User: The target is an anti-sigma factor antagonist from Rhodospirillales.

Target sequence: MDYTVRDNGGVRELELRGQMTFEADAGFREILAEWEKGGVAECVLNLSAVEYMDSAGLGLLVLANNAAKRTGVVFRLKHPRGQVRELIEISEFHTLIPCEF

Starting antibody Fv, with each chain numbered sequentially: VH: QVQLVQSGAEVKKPGASVKVSCKASGYTFTSYDINWVRQAPRQGLEWMGMINPGNDYIRYAQKFKDRVTMTRDTSTSTVYMELSSLRSEDTAVYYCARFGLPSKSKKNRGYWGQGTLVTVSS VL: DIVMTQTPLSLSVTPGQPASISCRSSESSEFEILNNFLYWYLHKPGQPPQLLIYLLSKRASGVPDRFSGSGSGTDFTLKISRVEAEDVGVYYCMQEQNSVYTFGGGTKVEIK

Predicted structure:
Amino acid sequence: MDYTVRDNGGVRELELRGQMTFEADAGFREILAEWEKGGVAECVLNLSAVEYMDSAGLGLLVLANNAAKRTGVVFRLKHPRGQVRELIEISEFHTLIPCEF
Amino acid sequence: QVQLVQSGAEVKKPGASVKVSCKASGYTFTSYDINWVRQAPRQGLEWMGMINPGNDYIRYAQKFKDRVTMTRDTSTSTVYMELSSLRSEDTAVYYCARFGLPSKSKKNRGYWGQGTLVTVSS
Amino acid sequence: DIVMTQTPLSLSVTPGQPASISCRSSESSEFEILNNFLYWYLHKPGQPPQLLIYLLSKRASGVPDRFSGSGSGTDFTLKISRVEAEDVGVYYCMQEQNSVYTFGGGTKVEIK
């Protein structure tokens, strides 16, 4: 999993690419470590280029939501596609984390 | 049409290694994991591991981690599974599979290779 | 790796009667929603395994509604409301946790 960072007006948008599986754990924890430093008011994960997600991927999103609550970061998702969108909808994950489809 | 085509049957002696190939076609090779599953005679299905052909990320089942190696060649859209230090209990049909994704879409359904019989005998 | 314990090892069922197969995982995820990556396969002789149920309870495309999956925590069940001749084969549960997959031991279903 690779990502690109865009900062705009205190909102950090991360465009994620590839797969969100156990492979993504290290890179995702680096993203969360920046929240502990402060200076991020809102973080948006753009999922439009994520092709696949499994239970490890959903687990990373749960960890991020917990970290957002702890650090005061407003955390939301946007534009899941294909299998990722279907997984979020079927699991009703969007009721846990705000998601713009 | 998605296809996974495996190499042919092999007969090996105990202590040898076997390398089974799985050639993928009909989809973007680097976008889906390939899993390896075996079935010994009169036994159940057993997951051996997976490889992500896009970034070479690999997970092995604990049982096989010391004897199995999975590789890929993106230029030929082919994955390989090598099992070393073969024993008679490794006699099985070995499958490569693109597992179905957790989705209602028909595009995300599972696809299995035809299987490769590996016989380990003296 | 998790261990999936599947019972019974075999079933002999009169056509038209219900069947029930249990699968138990050795571990539960910290978050219940992550236990839902539970799958059921039917393996018929001479064919590759066929997916019946994904995400605990969702039927794969083309699977009849007489098949249903349920469960929570570490306990999961596949039910066939009315067994038909075409349902003969070996049923496997499979669970994915942290990108690791584990099959149950299988349940052979036969018509008597």
């Amino acid at each position: 999993m690779d990502y690109t960072v865009r900062d705009n007006g205190g909102v950090r948008e991360l465009e994620l690419r590839g797969q969100m599986t156990f492979e993504a754990d290290a890179g995702f924890r680096e993203i969360l470590a920046e929240w502990e430093k402060g200076g991020v008011a809102e973080c948006v994960l753009n999922l439009s280029a994520v092709e696949y997600m499994d239970s490890a991927g959903l687990g990373l999103l749960v960890l991020a939501n917990n970290a957002a609550k702890r650090t005061g970061v407003v955390f939301r998702l946007k534009h899941p596609r294909g299998q990722v969108r279907e997984l979020i909808e079927i699991s009703e994950f969007h009721t846990l984390i705000p998601c713009e489809f | 049409q998605v296809q996974l085509v495996q190499s042919g049957a092999e007969v090996k002696k105990p202590g040898a290694s076997v390398k089974v190939s799985c050639k993928a076609s009909g989809y973007t090779f680097t976008s889906y994991d390939i899993n390896w599953v075996r079935q010994a005679p009169r036994q159940g299905l057993e997951w051996m591991g997976m490889i992500n052909p896009g970034n070479d990320y690999i997970r092995y089942a604990q049982k096989f981690k010391d004897r199995v190696t999975m590789t890929r060649d993106t230029s030929t859209s082919t994955v390989y599974m090598e099992l070393s230090s073969l024993r008679s209990e490794d006699t099985a049909v070995y499958y490569c599979a693109r597992f179905g994704l957790p989705s209602k879409s028909k595009k995300n359904r599972g696809y299995w290779g035809q299987g490769t019989l590996v016989t380990v005998s003296s | 790796d998790i261990v999936m314990t599947q019972t019974p090892l075999s079933l002999s069922v009169t056509p038209g009667q219900p069947a029930s197969i249990s699968c138990r995982s050795s571990e539960s995820s910290e978050f219940e929603i992550l236990n839902n990556f539970l799958y059921w396969y039917l393996h018929k002789p001479g064919q590759p395994p066929q997916l019946l149920i994904y995400l605990l309870s969702k039927r794969a495309s083309g699977v009849p509604d007489r098949f249903s999956g349920s469960g929570s925590g570490t306990d999961f069940t596949l039910k066939i409301s009315r067994v038909e001749a075409e349902d003969v084969g070996v049923y496997y549960c499979m669970q994915e946790q942290n990108s690791v997959y584990t099959f149950g031991g299988g349940t052979k279903v036969e018509i008597k």

Advisor: However plausible, the structures and binding effects described here are computed, not measured.

User: In the binder's light chain, L:Ser99 hydrogen-bonds to target Asp54 and the backbone of target Phe22. Is the L:serine 99 to phenylalanine mutant a stronger binder?

Advisor: No, it is predicted to be far weaker, with no reliable binding pose. Phenylalanine cannot replace the hydroxyl's bonds and probably crowds this polar spot.

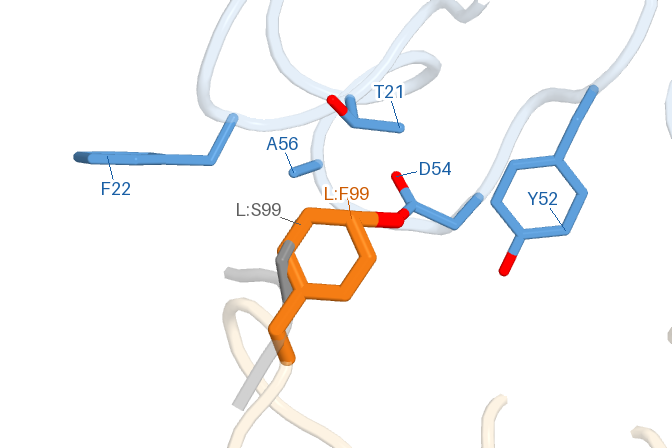
L:serine 99 to phenylalanine, with the old side chain gray, the new one orange, and target residues, including Phe22 and Asp54, blue. In every panel, a dashed line is a polar contact in that particular model; a bond that most other predictions lack is treated as absent in the text.

User: Heavy-chain H:Ser105 has no steady contact, while L:Phe37 rests against target Asp54, Ser55, Leu58 and Leu87. True or false: H:serine 105 to histidine plus L:phenylalanine 37 to methionine strengthens binding.

Advisor: False; predicted binding gets much weaker, and the pose becomes uncertain. Losing the ring's broad packing is a plausible cause, but the two replacements cannot be separated.

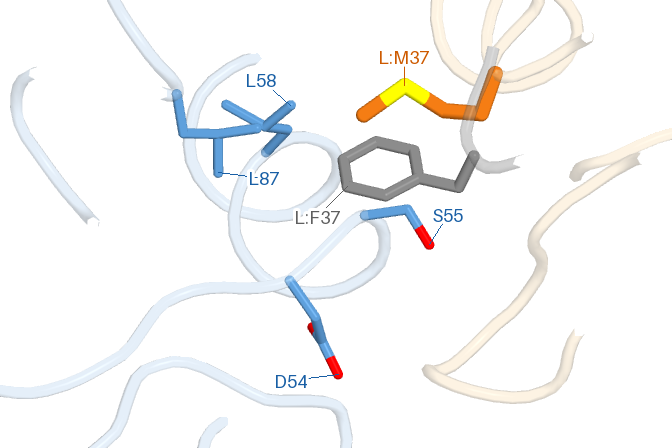
L:phenylalanine 37 to methionine, with target Asp54, Ser55, Leu58 and Leu87.

User: L:Glu96 hydrogen-bonds to target Ser55, at both side chain and backbone, but lies against the target's similarly charged Asp54. Evaluate the effect of L:glutamate 96 to alanine on affinity.

Advisor: Computed affinity falls sharply, and no dependable pose emerges. The hydrogen bonds apparently outweigh any repulsion between the acids.

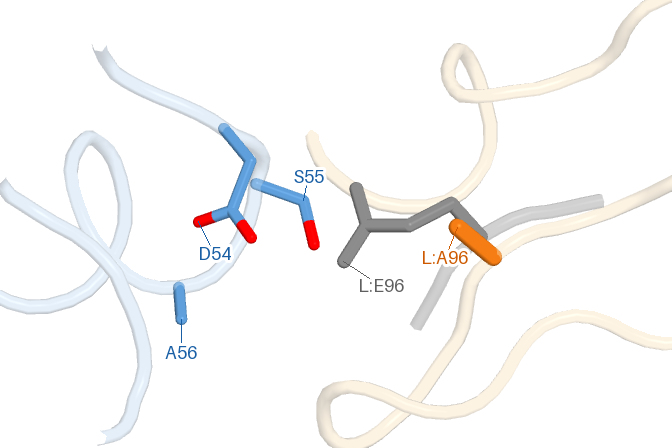
L:glutamate 96 to alanine, laid onto the earlier pose, with target Asp54, Ser55 and Ala56.

User: H:Leu101 leans on target Tyr52. Could H:leucine 101 to tyrosine cost the binder some grip?

Advisor: Yes, the modelled grip loosens. The tyrosine hydrogen-bonds to target Gln19 and touches Glu51, Tyr52 and Gln83, but H:Lys104 loses its backbone bond to target Glu86. The larger ring may displace CDR-H3.

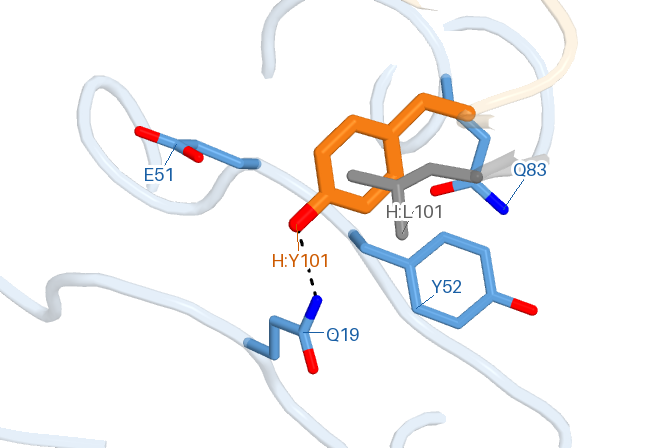
H:leucine 101 to tyrosine, with the old binder laid onto the new pose near target Gln19, Glu51, Tyr52 and Gln83.

User: H:Ser103 only grazes target Gln83 and Glu86. Is the H:serine 103 to arginine mutant a stronger binder?

Advisor: No, it is expected to bind about as well. Arginine forms a salt bridge with target Glu86, but H:Lys104's backbone bond to that residue disappears, perhaps an even trade. The starting design remains the running best.

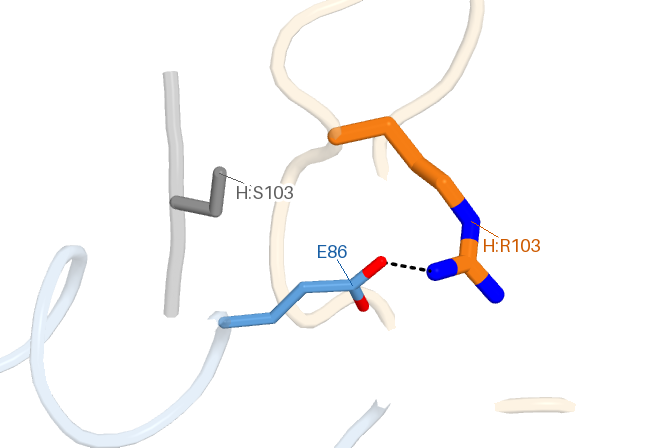
H:serine 103 to arginine, with the old binder laid onto the new pose near target Glu86.

User: L:Asn36, in CDR-L1, makes no lasting contact. True or false: L:asparagine 36 to glutamine strengthens binding.

Advisor: True, predicted binding improves, and this becomes the running best. Glutamine touches target Ser91 and hydrogen-bonds to its backbone, probably thanks to its longer reach. L:Leu34 also gains contact with target Phe93, although H:Lys104 loses its backbone bond to target Glu86.

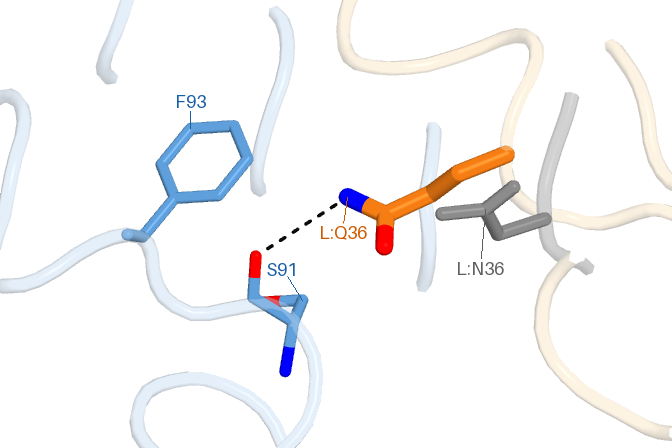
L:asparagine 36 to glutamine, with target Ser91 and Phe93.

User: L:Phe31 now lies on a target helix at Gly59, Val62 and Leu63. Evaluate the effect of L:phenylalanine 31 to tyrosine on affinity.

Advisor: Predicted affinity decreases. Of those contacts, the ring keeps only Val62. In this setting, accommodating the hydroxyl may shift it off the nonpolar patch.

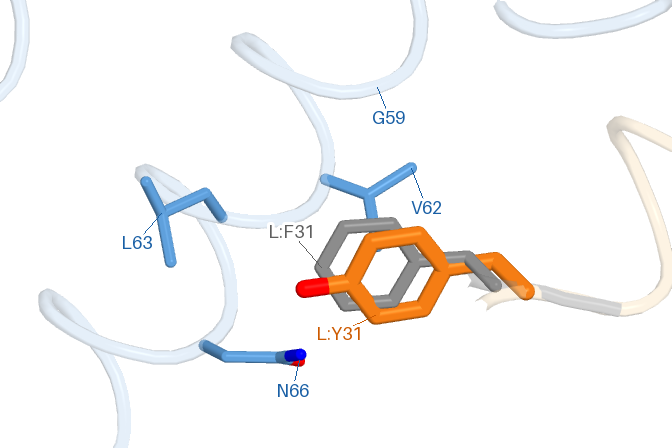
L:phenylalanine 31 to tyrosine, with target Gly59, Val62, Leu63 and Asn66.

User: H:Asn52 just brushes target Tyr52, and L:Phe31 still covers that helix. Could H:asparagine 52 to phenylalanine together with L:phenylalanine 31 to tyrosine cost some grip?

Advisor: No, the modelled grip tightens, and both replacements join the running best. H:Phe52 presses against target Glu51 and Tyr52, while L:Tyr31 covers target Gly59, Val62 and Leu63. H:Met50 reaches target Tyr52 and H:Tyr32 bonds to target Glu86, though the contacts recently gained by L:Gln36 and L:Leu34 lapse. Since the tyrosine alone is unfavorable, the new phenylalanine probably drives the gain, but it is not tested by itself.

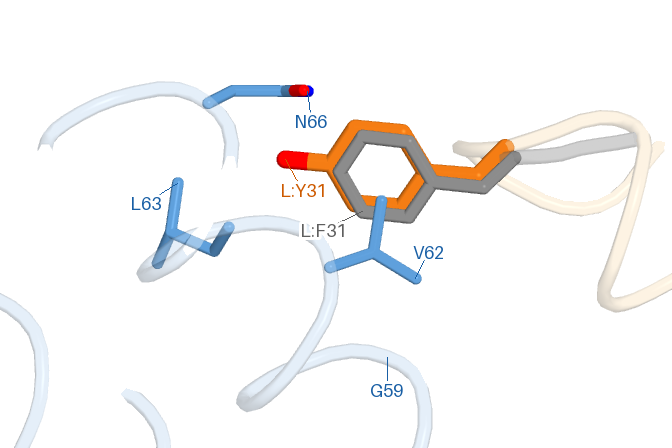
L:phenylalanine 31 to tyrosine in the double mutant, with target Gly59, Val62, Leu63 and Asn66.

User: H:Ser31 scarcely reaches target Gln83. Is the H:serine 31 to threonine mutant a stronger binder?

Advisor: No, predicted binding is about the same, so serine stays. Threonine also only skims Gln83, and its extra methyl seems to have little to rest against.

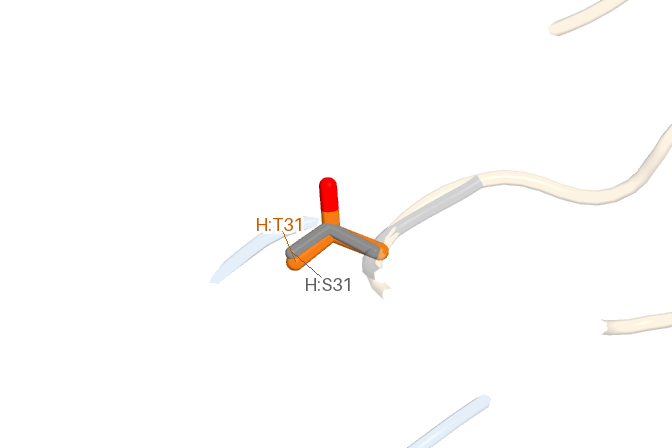
H:serine 31 to threonine, with no target residue close enough to draw.

User: L:Tyr31 covers target Gly59, Val62 and Leu63. True or false: L:tyrosine 31 to valine strengthens binding.

Advisor: False; computed binding gets far weaker. Valine reaches only Val62 and is probably too short to span the patch. Contacts shift elsewhere too: L:Ser99 gains a bond to target Tyr52, while H:Met50 loses touch with it.

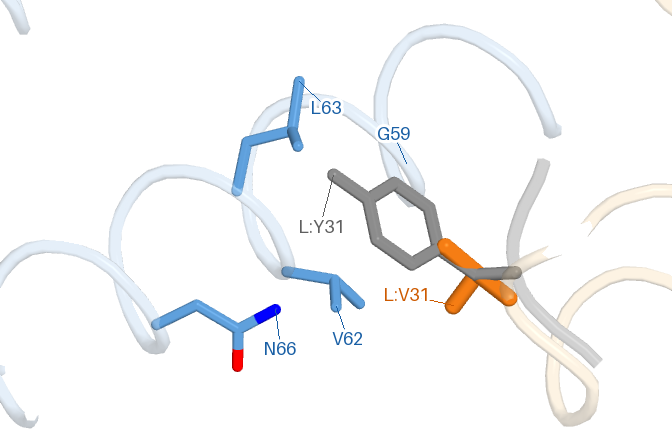
L:tyrosine 31 to valine, with target Gly59, Val62, Leu63 and Asn66.

User: L:Ile33 sits against target Phe93. Evaluate the effect of L:isoleucine 33 to aspartate on affinity.

Advisor: Predicted affinity drops steeply. Aspartate finds no steady partner, and H:Arg59 loses its salt bridge to target Glu23. A short, charged side chain likely suits the greasy surface at target Phe93 poorly.

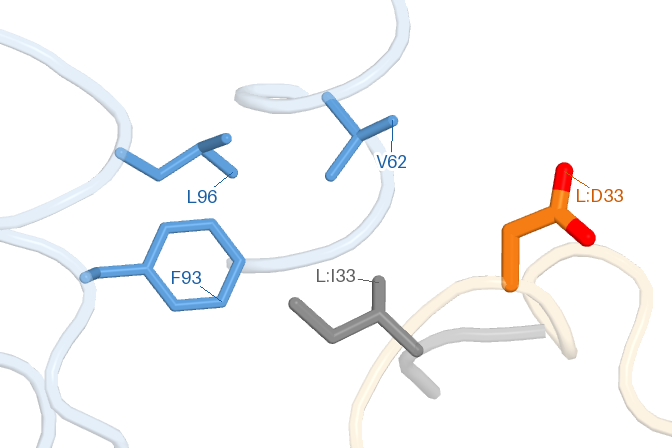
L:isoleucine 33 to aspartate, with target Val62, Phe93 and Leu96.

User: H:Pro102, in CDR-H3, has no stable contact. Could H:proline 102 to serine cost some grip?

Advisor: No, the predicted grip tightens, making this the running best. H:Ser102 hydrogen-bonds to target Glu86, which H:Tyr32 releases. H:Ser103 gains bonds to target Glu86 and Glu89, and H:Phe52 reaches target Gln83. Besides adding a hydroxyl, the replacement may free the loop to fit this acidic stretch of helix.

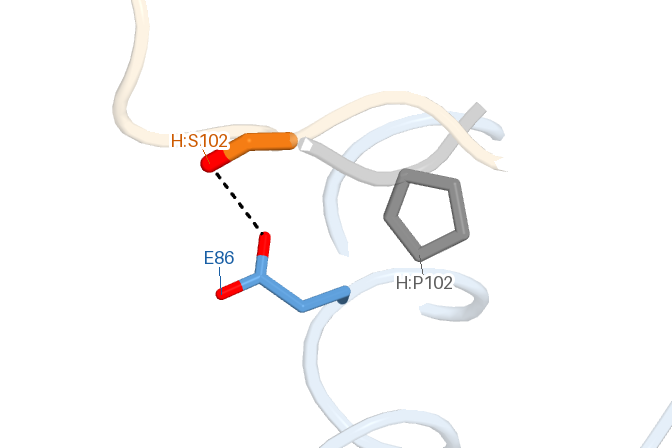
H:proline 102 to serine, with the old binder laid onto the new pose near target Glu86.

User: The framework residue L:Tyr54 rests on target Ile90. Is the L:tyrosine 54 to alanine mutant a stronger binder?

Advisor: No, it is predicted to be weaker. Alanine loses that contact, and H:Ser102 and the H:Ser103 backbone lose bonds to target Glu86. The ring may both cover target Ile90 and brace CDR-H3.

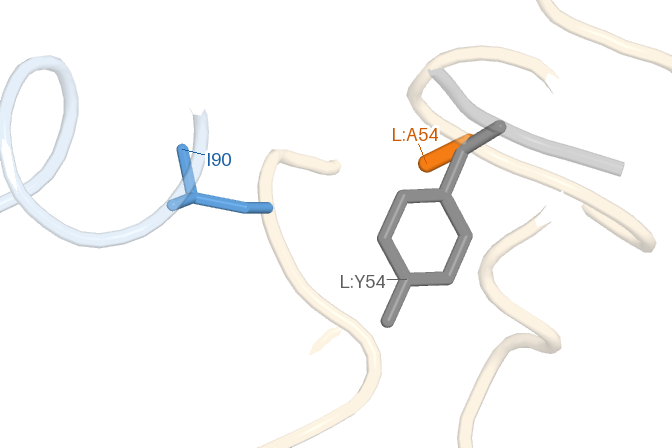
L:tyrosine 54 to alanine, with target Ile90.

User: L:Asn98 touches target Phe22. True or false: L:asparagine 98 to aspartate strengthens binding.

Advisor: False; modelled binding is essentially unchanged, and asparagine stays. The similarly shaped aspartate keeps the contact, suggesting that shape matters more than charge here.

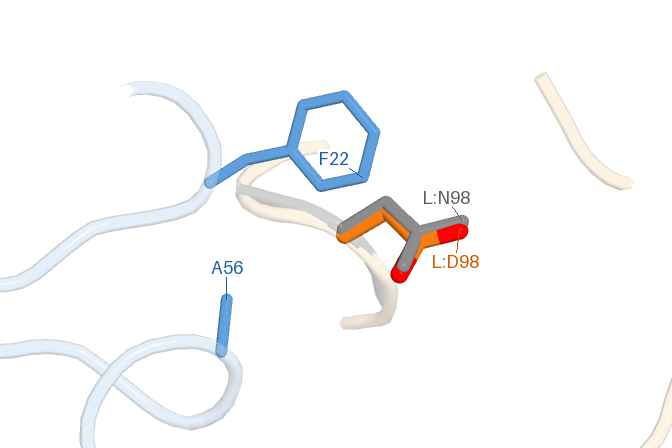
L:asparagine 98 to aspartate, with target Phe22 and Ala56.

User: L:Ile33 still meets target Phe93. Evaluate the effect of L:isoleucine 33 to tyrosine on affinity.

Advisor: Expected affinity decreases. The ring settles on target Val62 instead, and H:Tyr57 loses hydrogen bonds to target Thr21 and Glu23. Together with the aspartate result, this suggests the site prefers a compact, nonpolar side chain.

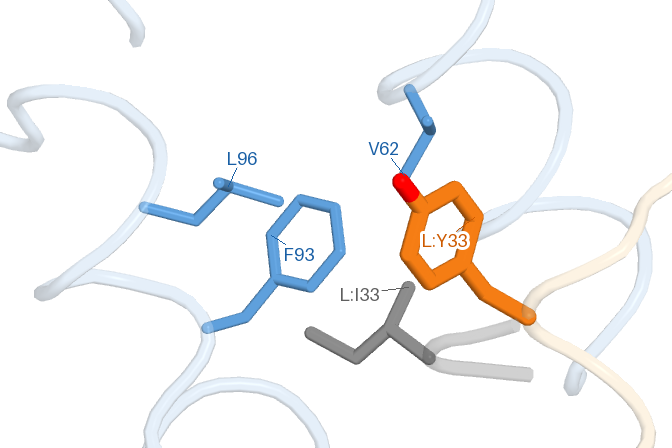
L:isoleucine 33 to tyrosine, with target Val62, Phe93 and Leu96.

User: H:Tyr32 now only grazes target Glu86, while L:Leu34 lies against target Leu58 and Gly59. Could H:tyrosine 32 to valine plus L:leucine 34 to aspartate cost some grip?

Advisor: Yes, the computed grip loosens. Neither new residue holds a contact, and H:Tyr57 again loses those bonds, although L:Tyr31 gains one to target Asp25. Placing a charge by a nonpolar surface may be responsible, but neither replacement is tested alone.

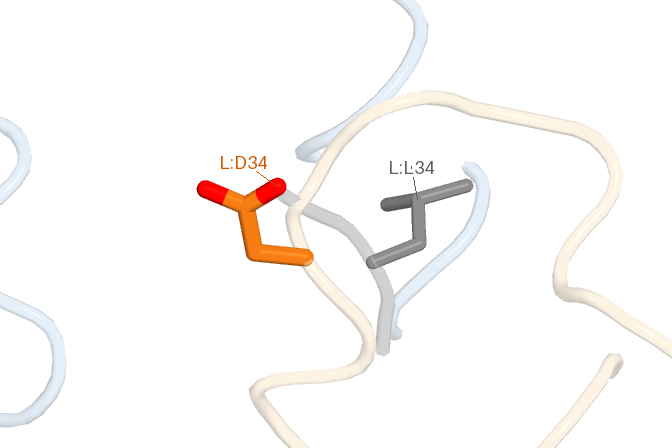
L:leucine 34 to aspartate, with the old binder laid onto the new pose and no target residue close enough to draw.

User: Which design is best overall?

Advisor: It combines L:asparagine 36 to glutamine, H:asparagine 52 to phenylalanine, L:phenylalanine 31 to tyrosine and H:proline 102 to serine. It is predicted to bind far better than the starting design, with a confidently modelled interface.

Its sequence: VH: QVQLVQSGAEVKKPGASVKVSCKASGYTFTSYDINWVRQAPRQGLEWMGMIFPGNDYIRYAQKFKDRVTMTRDTSTSTVYMELSSLRSEDTAVYYCARFGLSSKSKKNRGYWGQGTLVTVSS VL: DIVMTQTPLSLSVTPGQPASISCRSSESSEYEILNQFLYWYLHKPGQPPQLLIYLLSKRASGVPDRFSGSGSGTDFTLKISRVEAEDVGVYYCMQEQNSVYTFGGGTKVEIK

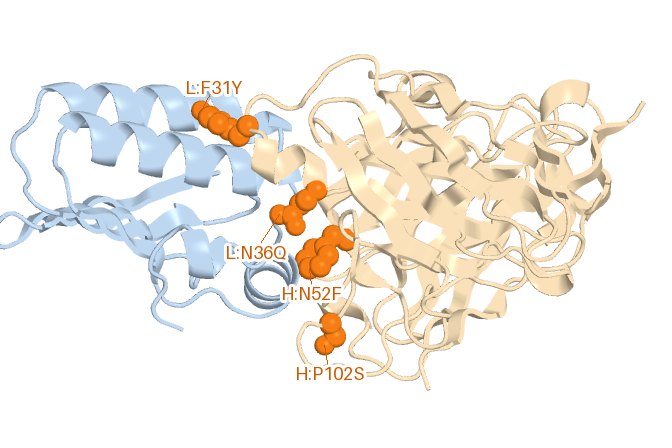
The whole final complex, with the target pale blue, the binder pale orange, and side chains that differ from the start as orange spheres.

User: What does this target want from a binder?

Advisor: The predictions favor nonpolar cover from the light chain: an aromatic ring at L:31 over target Gly59, Val62 and Leu63, a compact hydrophobic side chain at L:33 against target Phe93, and L:Tyr54 on target Ile90. L:Leu34 and L:Phe37, beside target Leu58, also look worth keeping, though that evidence comes from double mutants.

They also favor well-placed hydrogen bonds: L:Glu96 to target Ser55, L:Ser99 to target Asp54 and the Phe22 backbone, and serine at H:102 facing target Glu86. Glutamine at L:36 can reach the backbone of target Ser91, a bond present again in the final design. Phenylalanine at H:52 suits target Tyr52, at least alongside L:Tyr31.

They disfavor charge against the nonpolar patch, trimming L:31, L:54 or L:96, and bulky rings at L:33, L:99 or H:101. Extra local contacts do not ensure better predicted binding when bonds elsewhere are lost.